# Reshaping a nanobody against a bacterial RNA helicase

The target, a bacterial RNA helicase or possibly one domain of it: MYTIKLMNEYLHGPIWIYDEDGYIRRKYPLIDNNEELQRLNEQARKLYDSFYSFDENDNACTFNEDEYKAAHKEMVEIIKKIIQKLEEINNNDFVIEDYITKDIVD

The starting nanobody, numbered sequentially along its chain: QVQLVESGGGVVQPGRSLRLSCAASGFIFSIYIMGWYRQAPGKQRELVASIIVEGDLDNYADSVKGRFTISRDNSKNTMYLQMNSLKPEDTAVYYCATYTRYGGTMYAYWGQGTQVTVSS

A model of the two together, with the target as the first chain:
Amino acid sequence: MYTIKLMNEYLHGPIWIYDEDGYIRRKYPLIDNNEELQRLNEQARKLYDSFYSFDENDNACTFNEDEYKAAHKEMVEIIKKIIQKLEEINNNDFVIEDYITKDIVD
Amino acid sequence: QVQLVESGGGVVQPGRSLRLSCAASGFIFSIYIMGWYRQAPGKQRELVASIIVEGDLDNYADSVKGRFTISRDNSKNTMYLQMNSLKPEDTAVYYCATYTRYGGTMYAYWGQGTQVTVSS
């Protein structure tokens, strides 16, 4: 059974595809060929990447926590649409692990 | 201790190709993401191409899709950017970047840059 992990990471959309052996897969036609999923995936990626800034003086990459927190509702709405679309196309092909909308502030 | 050395830049005519290399050394922690950025005079540095090392998941700026290809040689910690069908607007200093993760924090490392000039 494939696993679809929803995780935010710089330079990649939230949809991560893992095969039965736990390896990341670059291609998965069931998801890759769904234009709405690809659009939502790109939307979430652009939003998340916007919270990173680069220091031209070779300092560490800075993540803007205040902007992330302010946009959290917007991110959650995108991820919920992704989950809804994944559930619509799933026919026992994969399980969904959501690591984004279950964020609990510590 | 960490070094990134770019090479392969030069002056070429429009429509020609160049291949950039970035040799990375001195990393204690695994490199997570490798990428190429460019900066033209008077412009901000922009992402050109990136590759997530696990799974070799590449991504490209819209302006270079279909013309540029990022790749890496896992055995040498070397990254490449194959630049085909070069245009005058590709003229810039090209920087390689690597990203590592330590203690939950992501750290970026940059090379010194290599000049690419596309002119007739």

Every structure and outcome here was predicted by a model, and none was measured.

## CDR2 and CDR3

Once S50→A/D56→L was in the binder's CDR2, predicted affinity was lower, and the starting design remained the running best. S50 had only brushed target L11, and D56 target R26. The variant could not be placed reliably, and such faint contacts did not explain the loss.

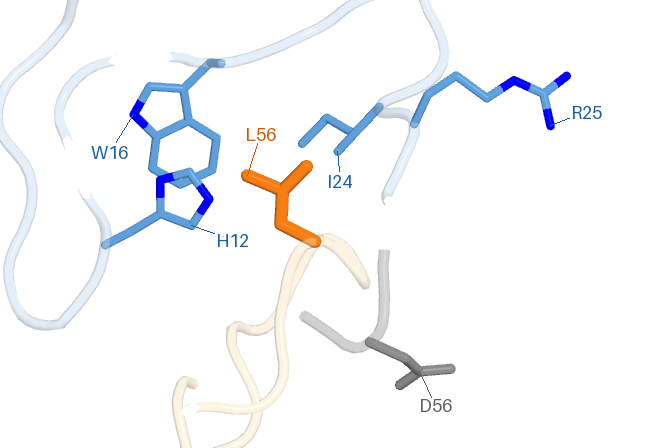
D56→L, overlaid on the earlier pose near target H12, W16, I24 and R25, with the old side chain gray, the new one orange and the target blue. These views use one predicted model apiece and draw its polar contacts as dashes; the discussion ignores those that don't recur across predictions.

Y99→F/R101→Y in CDR3 was a large predicted improvement and became the running best. F99 kept the contacts with target Y10 and F54, perhaps fitting this aromatic patch better without a hydroxyl. Y101 traded a salt bridge to target E9 for a hydrogen bond. Further along the loop, T105 gained contact with target A60, while Y107 and the A108 backbone engaged target N59. Neither substitution could take sole credit.

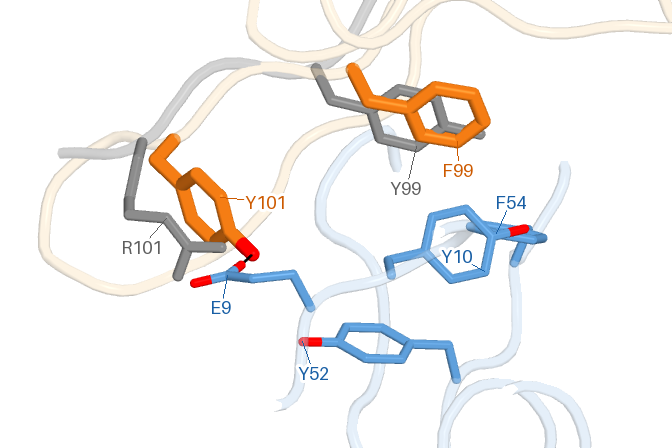
Y99→F/R101→Y beside target E9, Y10, Y52 and F54.

According to the model, the binder substitutions I33→W/N59→D greatly decreased binding. I33 had rested against target Y10 and L11, while binder N59 had grazed target L11 and R45. No trustworthy pose emerged, though tryptophan may have been too bulky for the isoleucine's place.

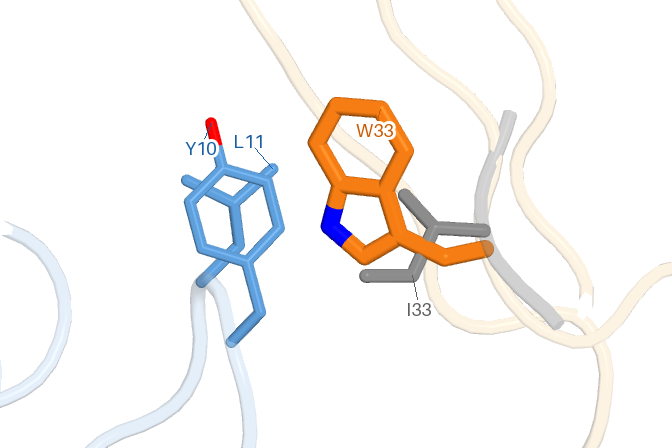
I33→W, overlaid on the earlier pose beside target Y10 and L11.

With G55→P/Y107→F in the sequence, predicted affinity fell. P55 turned a glancing contact with target I24 into packing, and F107 still met target N59 and A60. Elsewhere, binder Y101 lost its hydrogen bond to target E9, a possible source of the decline.

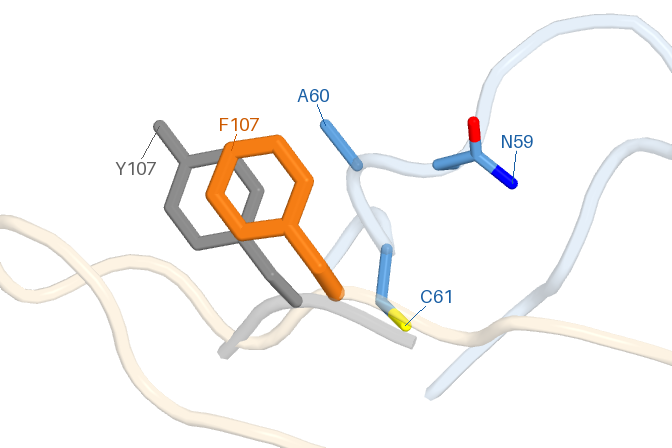
Y107→F beside target N59, A60 and C61.

## CDR1 and its neighboring loops

F29→D/G55→H was a predicted step back from the running best. Binder position 29 had no steady target contact before or after, and H55 leaned on target I24. Again the bond from Y101 to target E9 disappeared, suggesting that extra packing at I24 did not make up for it.

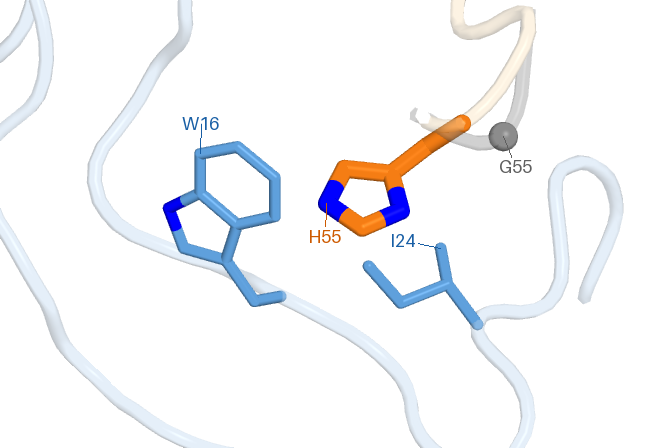
G55→H near target W16 and I24.

In the model, I33→W/M106→F sharply weakened binding and left no dependable pose. M106 had nestled among target Y10, Y52, F54 and C61, bonding backbone to backbone with C61. A rigid ring might fit poorly there, but I33→W had now appeared in both this and an earlier large loss, so crowding near target Y10 and L11 was also plausible.

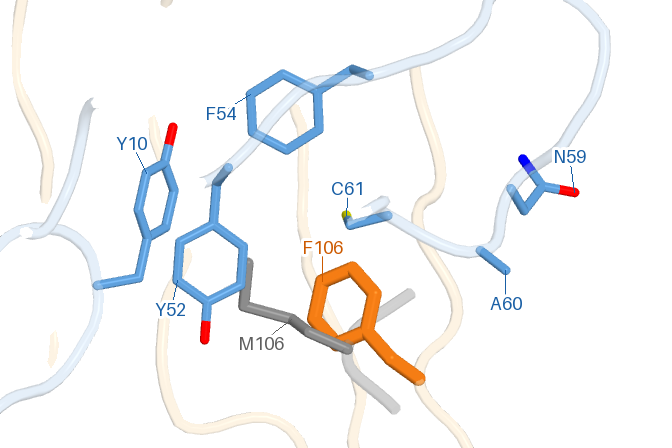
M106→F, overlaid on the earlier pose among target Y10, Y52, F54 and C61.

Once Y32→E/G55→D was introduced, expected affinity was far lower. Y32 had both touched and hydrogen-bonded to target E9, whereas G55 had only skimmed target I24 and R26. The new pose was uncertain, but a carboxylate facing E9 could have been repelled.

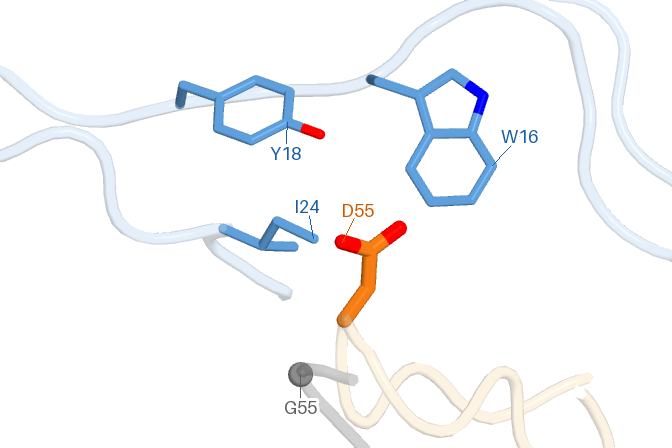
G55→D, overlaid on the earlier pose near target W16, Y18 and I24.

Y32→D/I52→L was a large computed regression, also without a reliable pose. It again replaced the tyrosine beside target E9 with an acid. It also altered the branching of a side chain that had fitted against target H12 and W16, so either substitution could have contributed.

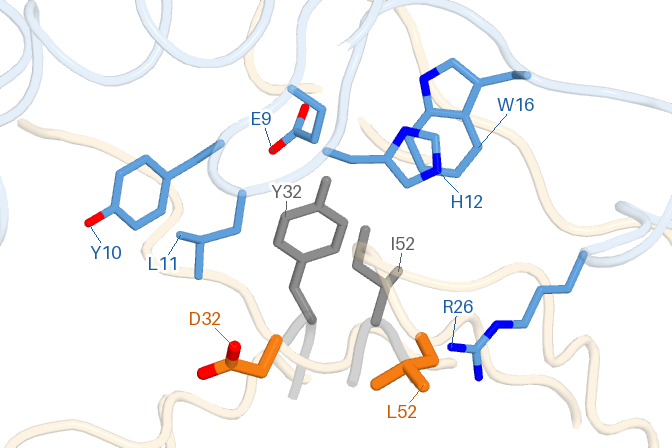
Y32→D/I52→L with target E9, H12, W16 and their neighbors.

## The surfaces around target C61 and R26

The model indicated that Y101→R/M106→L increased binding, and this variant became the running best. R101 restored the salt bridge to target E9 in place of a hydrogen bond. L106 gave up methionine's contact with target F54 but kept Y10, Y52 and C61, including the backbone bond. Charge pairing or leucine's lower flexibility may have helped. With the original arginine back, the progress since the start rested on F99 and L106.

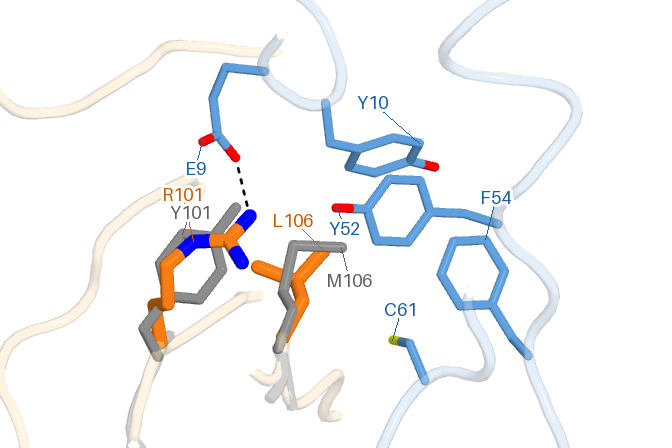
Y101→R/M106→L beside target E9, Y10, Y52, F54 and C61.

With E54→I/D56→Y in the binder, predicted affinity dropped. I54 met target I24 as glutamate had, and position 56 went from grazing target R26 to hydrogen-bonding it through the backbone. Binder I52 lost contact with target W16, although these shifts did not clearly explain the result.

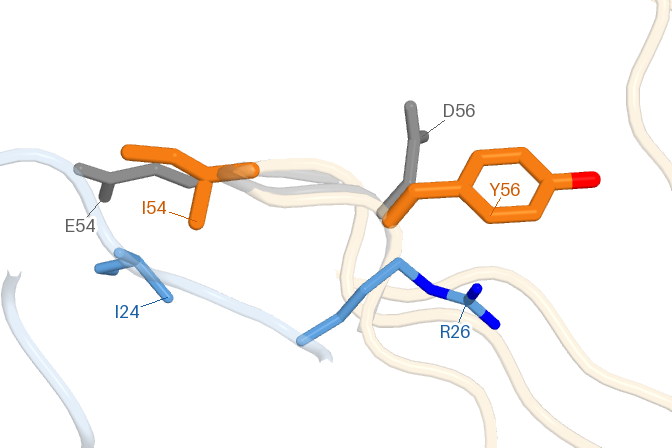
E54→I/D56→Y beside target I24 and R26.

D56→T/A108→I fell far behind the running best in predicted binding. T56 settled against target R26, and I108 added packing with target F54, N59 and C61 while keeping its backbone bonds. Other contacts formed too, but binder L47 lost target L11, and binder L57 lost target W16 and I24. Local gains may have come at the expense of the wider fit.

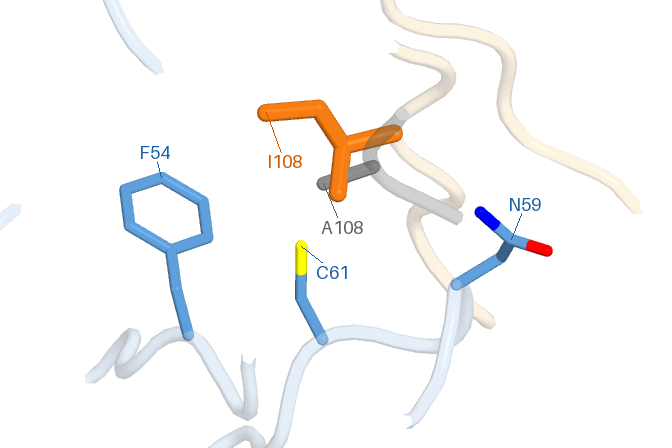
A108→I beside target F54, N59 and C61.

According to the model, F99→W/A108→V greatly reduced binding. W99 reached target C61 as well as Y10 and F54. V108 touched target F54 and N59 but lacked alanine's backbone bonds to the latter. Binder Y32, L47 and T105 also lost packing, suggesting that the added bulk had unseated the nanobody.

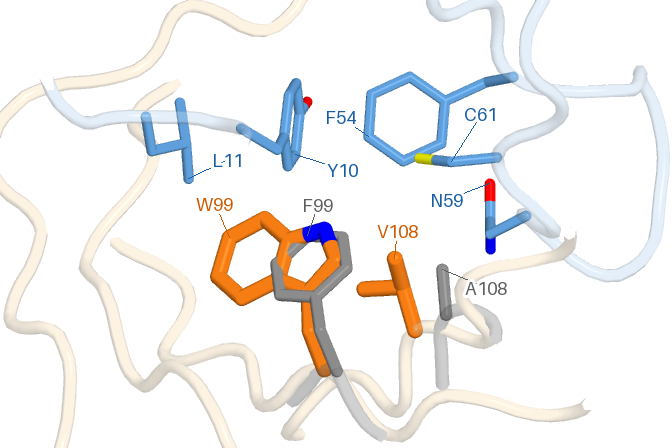
F99→W/A108→V among target Y10, L11, F54, N59 and C61.

## Binder position 59 and the patch at target L11

Once the binder carried N59→L/Y102→V, predicted affinity was higher, giving a new running best. L59 lay against target L11 and R45, which asparagine had only brushed, although binder I52 lost target W16. Leucine plausibly suited L11 and the hydrocarbon stem of R45. Position 102 had no steady contact in either form, but an indirect contribution remained possible.

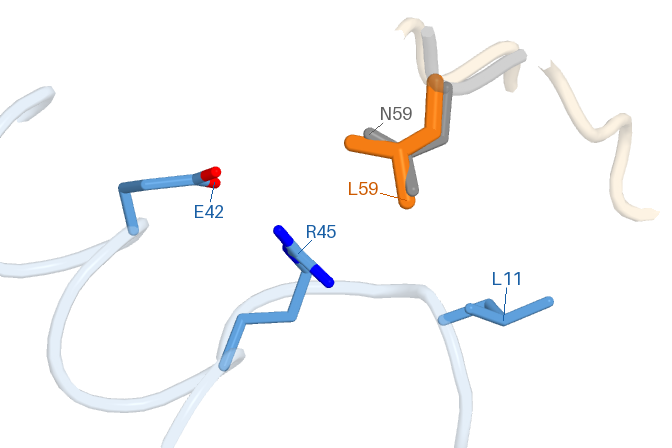
Binder N59→L near target L11, E42 and R45.

L59→N/L106→M was a modelled regression from the running best. Methionine made the same contacts as L106, and binder I52 regained target W16, but the hold on target L11 and R45 loosened. That pointed toward leucine at binder position 59 without isolating it.

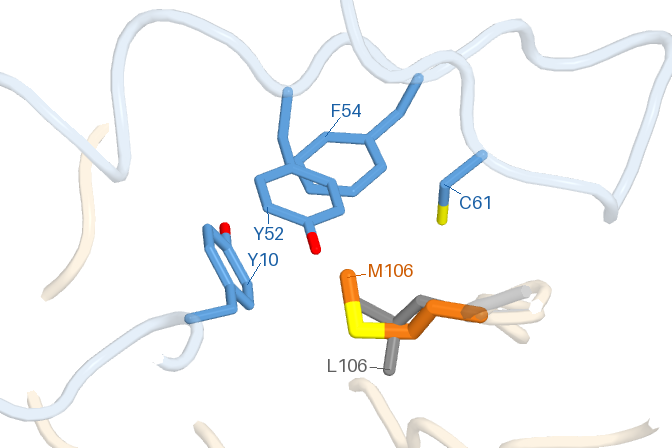
L106→M among target Y10, Y52, F54 and C61.

In the model, Y32→D/L59→N decreased binding. D32 lost tyrosine's hydrogen bond to target E9 and found no steady replacement. Asparagine again hardly reached target L11 and R45, and a new contact between binder S50 and target L11 apparently did not compensate.

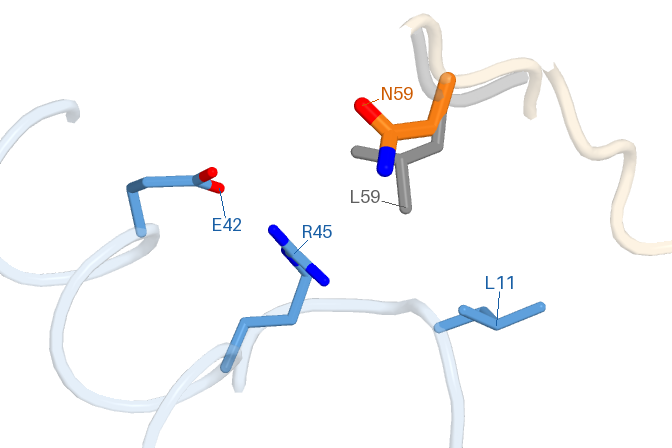
Binder L59→N near target L11, E42 and R45.

With L59→W/Y107→H in place, expected affinity was much lower. W59 lost target L11 and only grazed target R45, so a larger hydrophobic residue brought less contact. H107 still met target N59 and A60, but binder Y32 lost its bond to target E9, and T105 left target A60. Separating the like charges of binder D62 and target E42 did not rescue the variant.

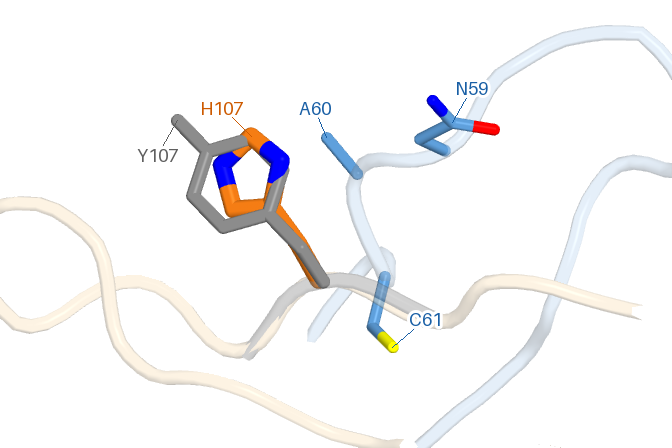
Y107→H beside target N59, A60 and C61.

## The aromatic patches and their edges

L57→H/L106→G was a large predicted setback, with no credible pose. Binder L57 had spanned target H12, W16, I24 and R26, while L106 had sat among target Y10, Y52 and C61. Making one leucine polar and removing the other's side chain probably weakened both patches.

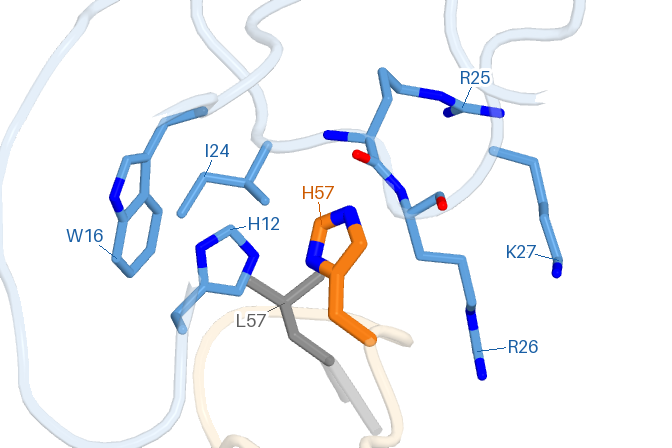
L57→H, overlaid on the earlier pose near target H12, W16, I24 and R26.

The model had D56→G/F99→Y weakening binding substantially. Glycine lost the backbone bond that D56 made to target R26 in the running best. Y99 kept target F54 but lost Y10, as did binder Y37, and the contacts of binder L47 and T105 also went. This fitted a preference for phenylalanine at 99, though a more flexible CDR2 could have shared the blame.

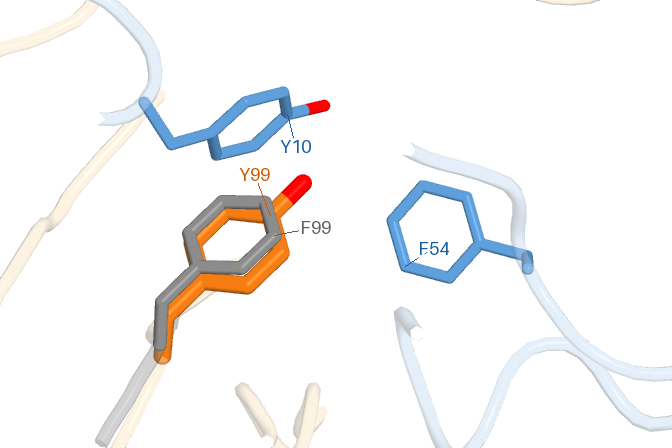
F99→Y beside target Y10 and F54.

Once A108→I/Y109→K was in the sequence, predicted affinity was about unchanged, and the running best stayed. I108 added target C61, while K109 exchanged contact with target N59 for a salt bridge to target D58. The framework gained contacts with target F54 and E56 but lost others with Y10 and L11, and CDR3's hold on target N59 loosened. Gains and losses seemed to cancel.

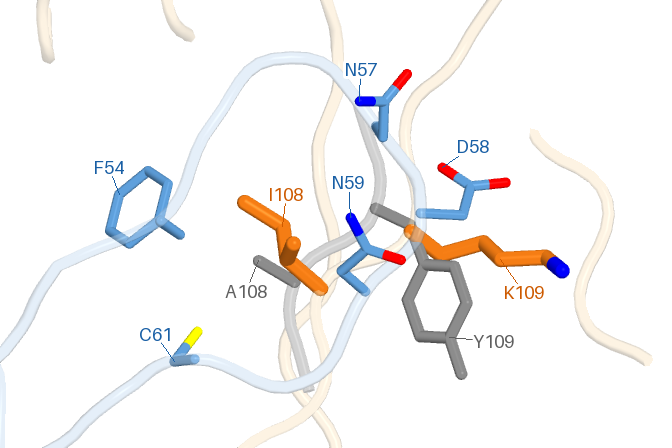
A108→I/Y109→K near target F54, N57, D58, N59 and C61.

## The whole interface

The best design carried N59→L/Y99→F/Y102→V/M106→L and was predicted to bind far better than the start, with a confidently modelled interface.

Its sequence: QVQLVESGGGVVQPGRSLRLSCAASGFIFSIYIMGWYRQAPGKQRELVASIIVEGDLDLYADSVKGRFTISRDNSKNTMYLQMNSLKPEDTAVYYCATFTRVGGTLYAYWGQGTQVTVSS

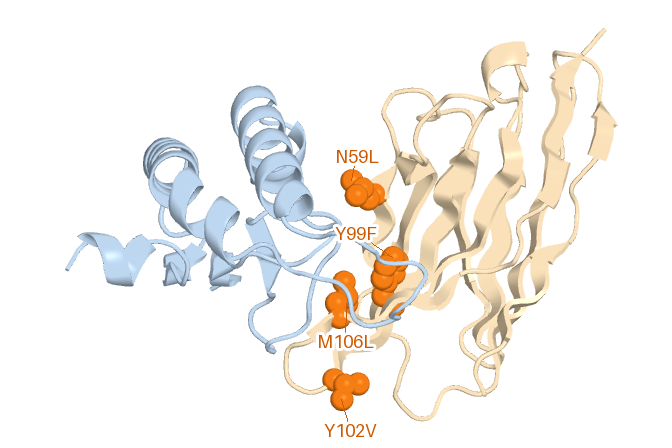
The final complex, with the target pale blue, the binder pale orange and side chains that differ from the start as orange spheres.

The predictions favored closely fitting hydrophobic side chains around target Y10, L11 and F54: isoleucine at binder position 33, phenylalanine at 99, and leucines at 59 and 106. Binder L57 covered the patch around target W16 and I24. Polar contacts completed the interface, with binder Y32 and R101 engaging target E9, Y37 bonding to target Y10, and the backbone at 106 and 108 pairing with target C61 and N59.

They disfavored variants with an acid at binder position 32, tryptophan at 33, 59 or 99, or replacements for G55 or D56. Because substitutions came in pairs, these preferences remained inferences. Overall, the models favored refining the hydrophobic fit while preserving the bonds to target E9 and the CDR3 backbone pairing, and extra contacts alone did not guarantee a better design.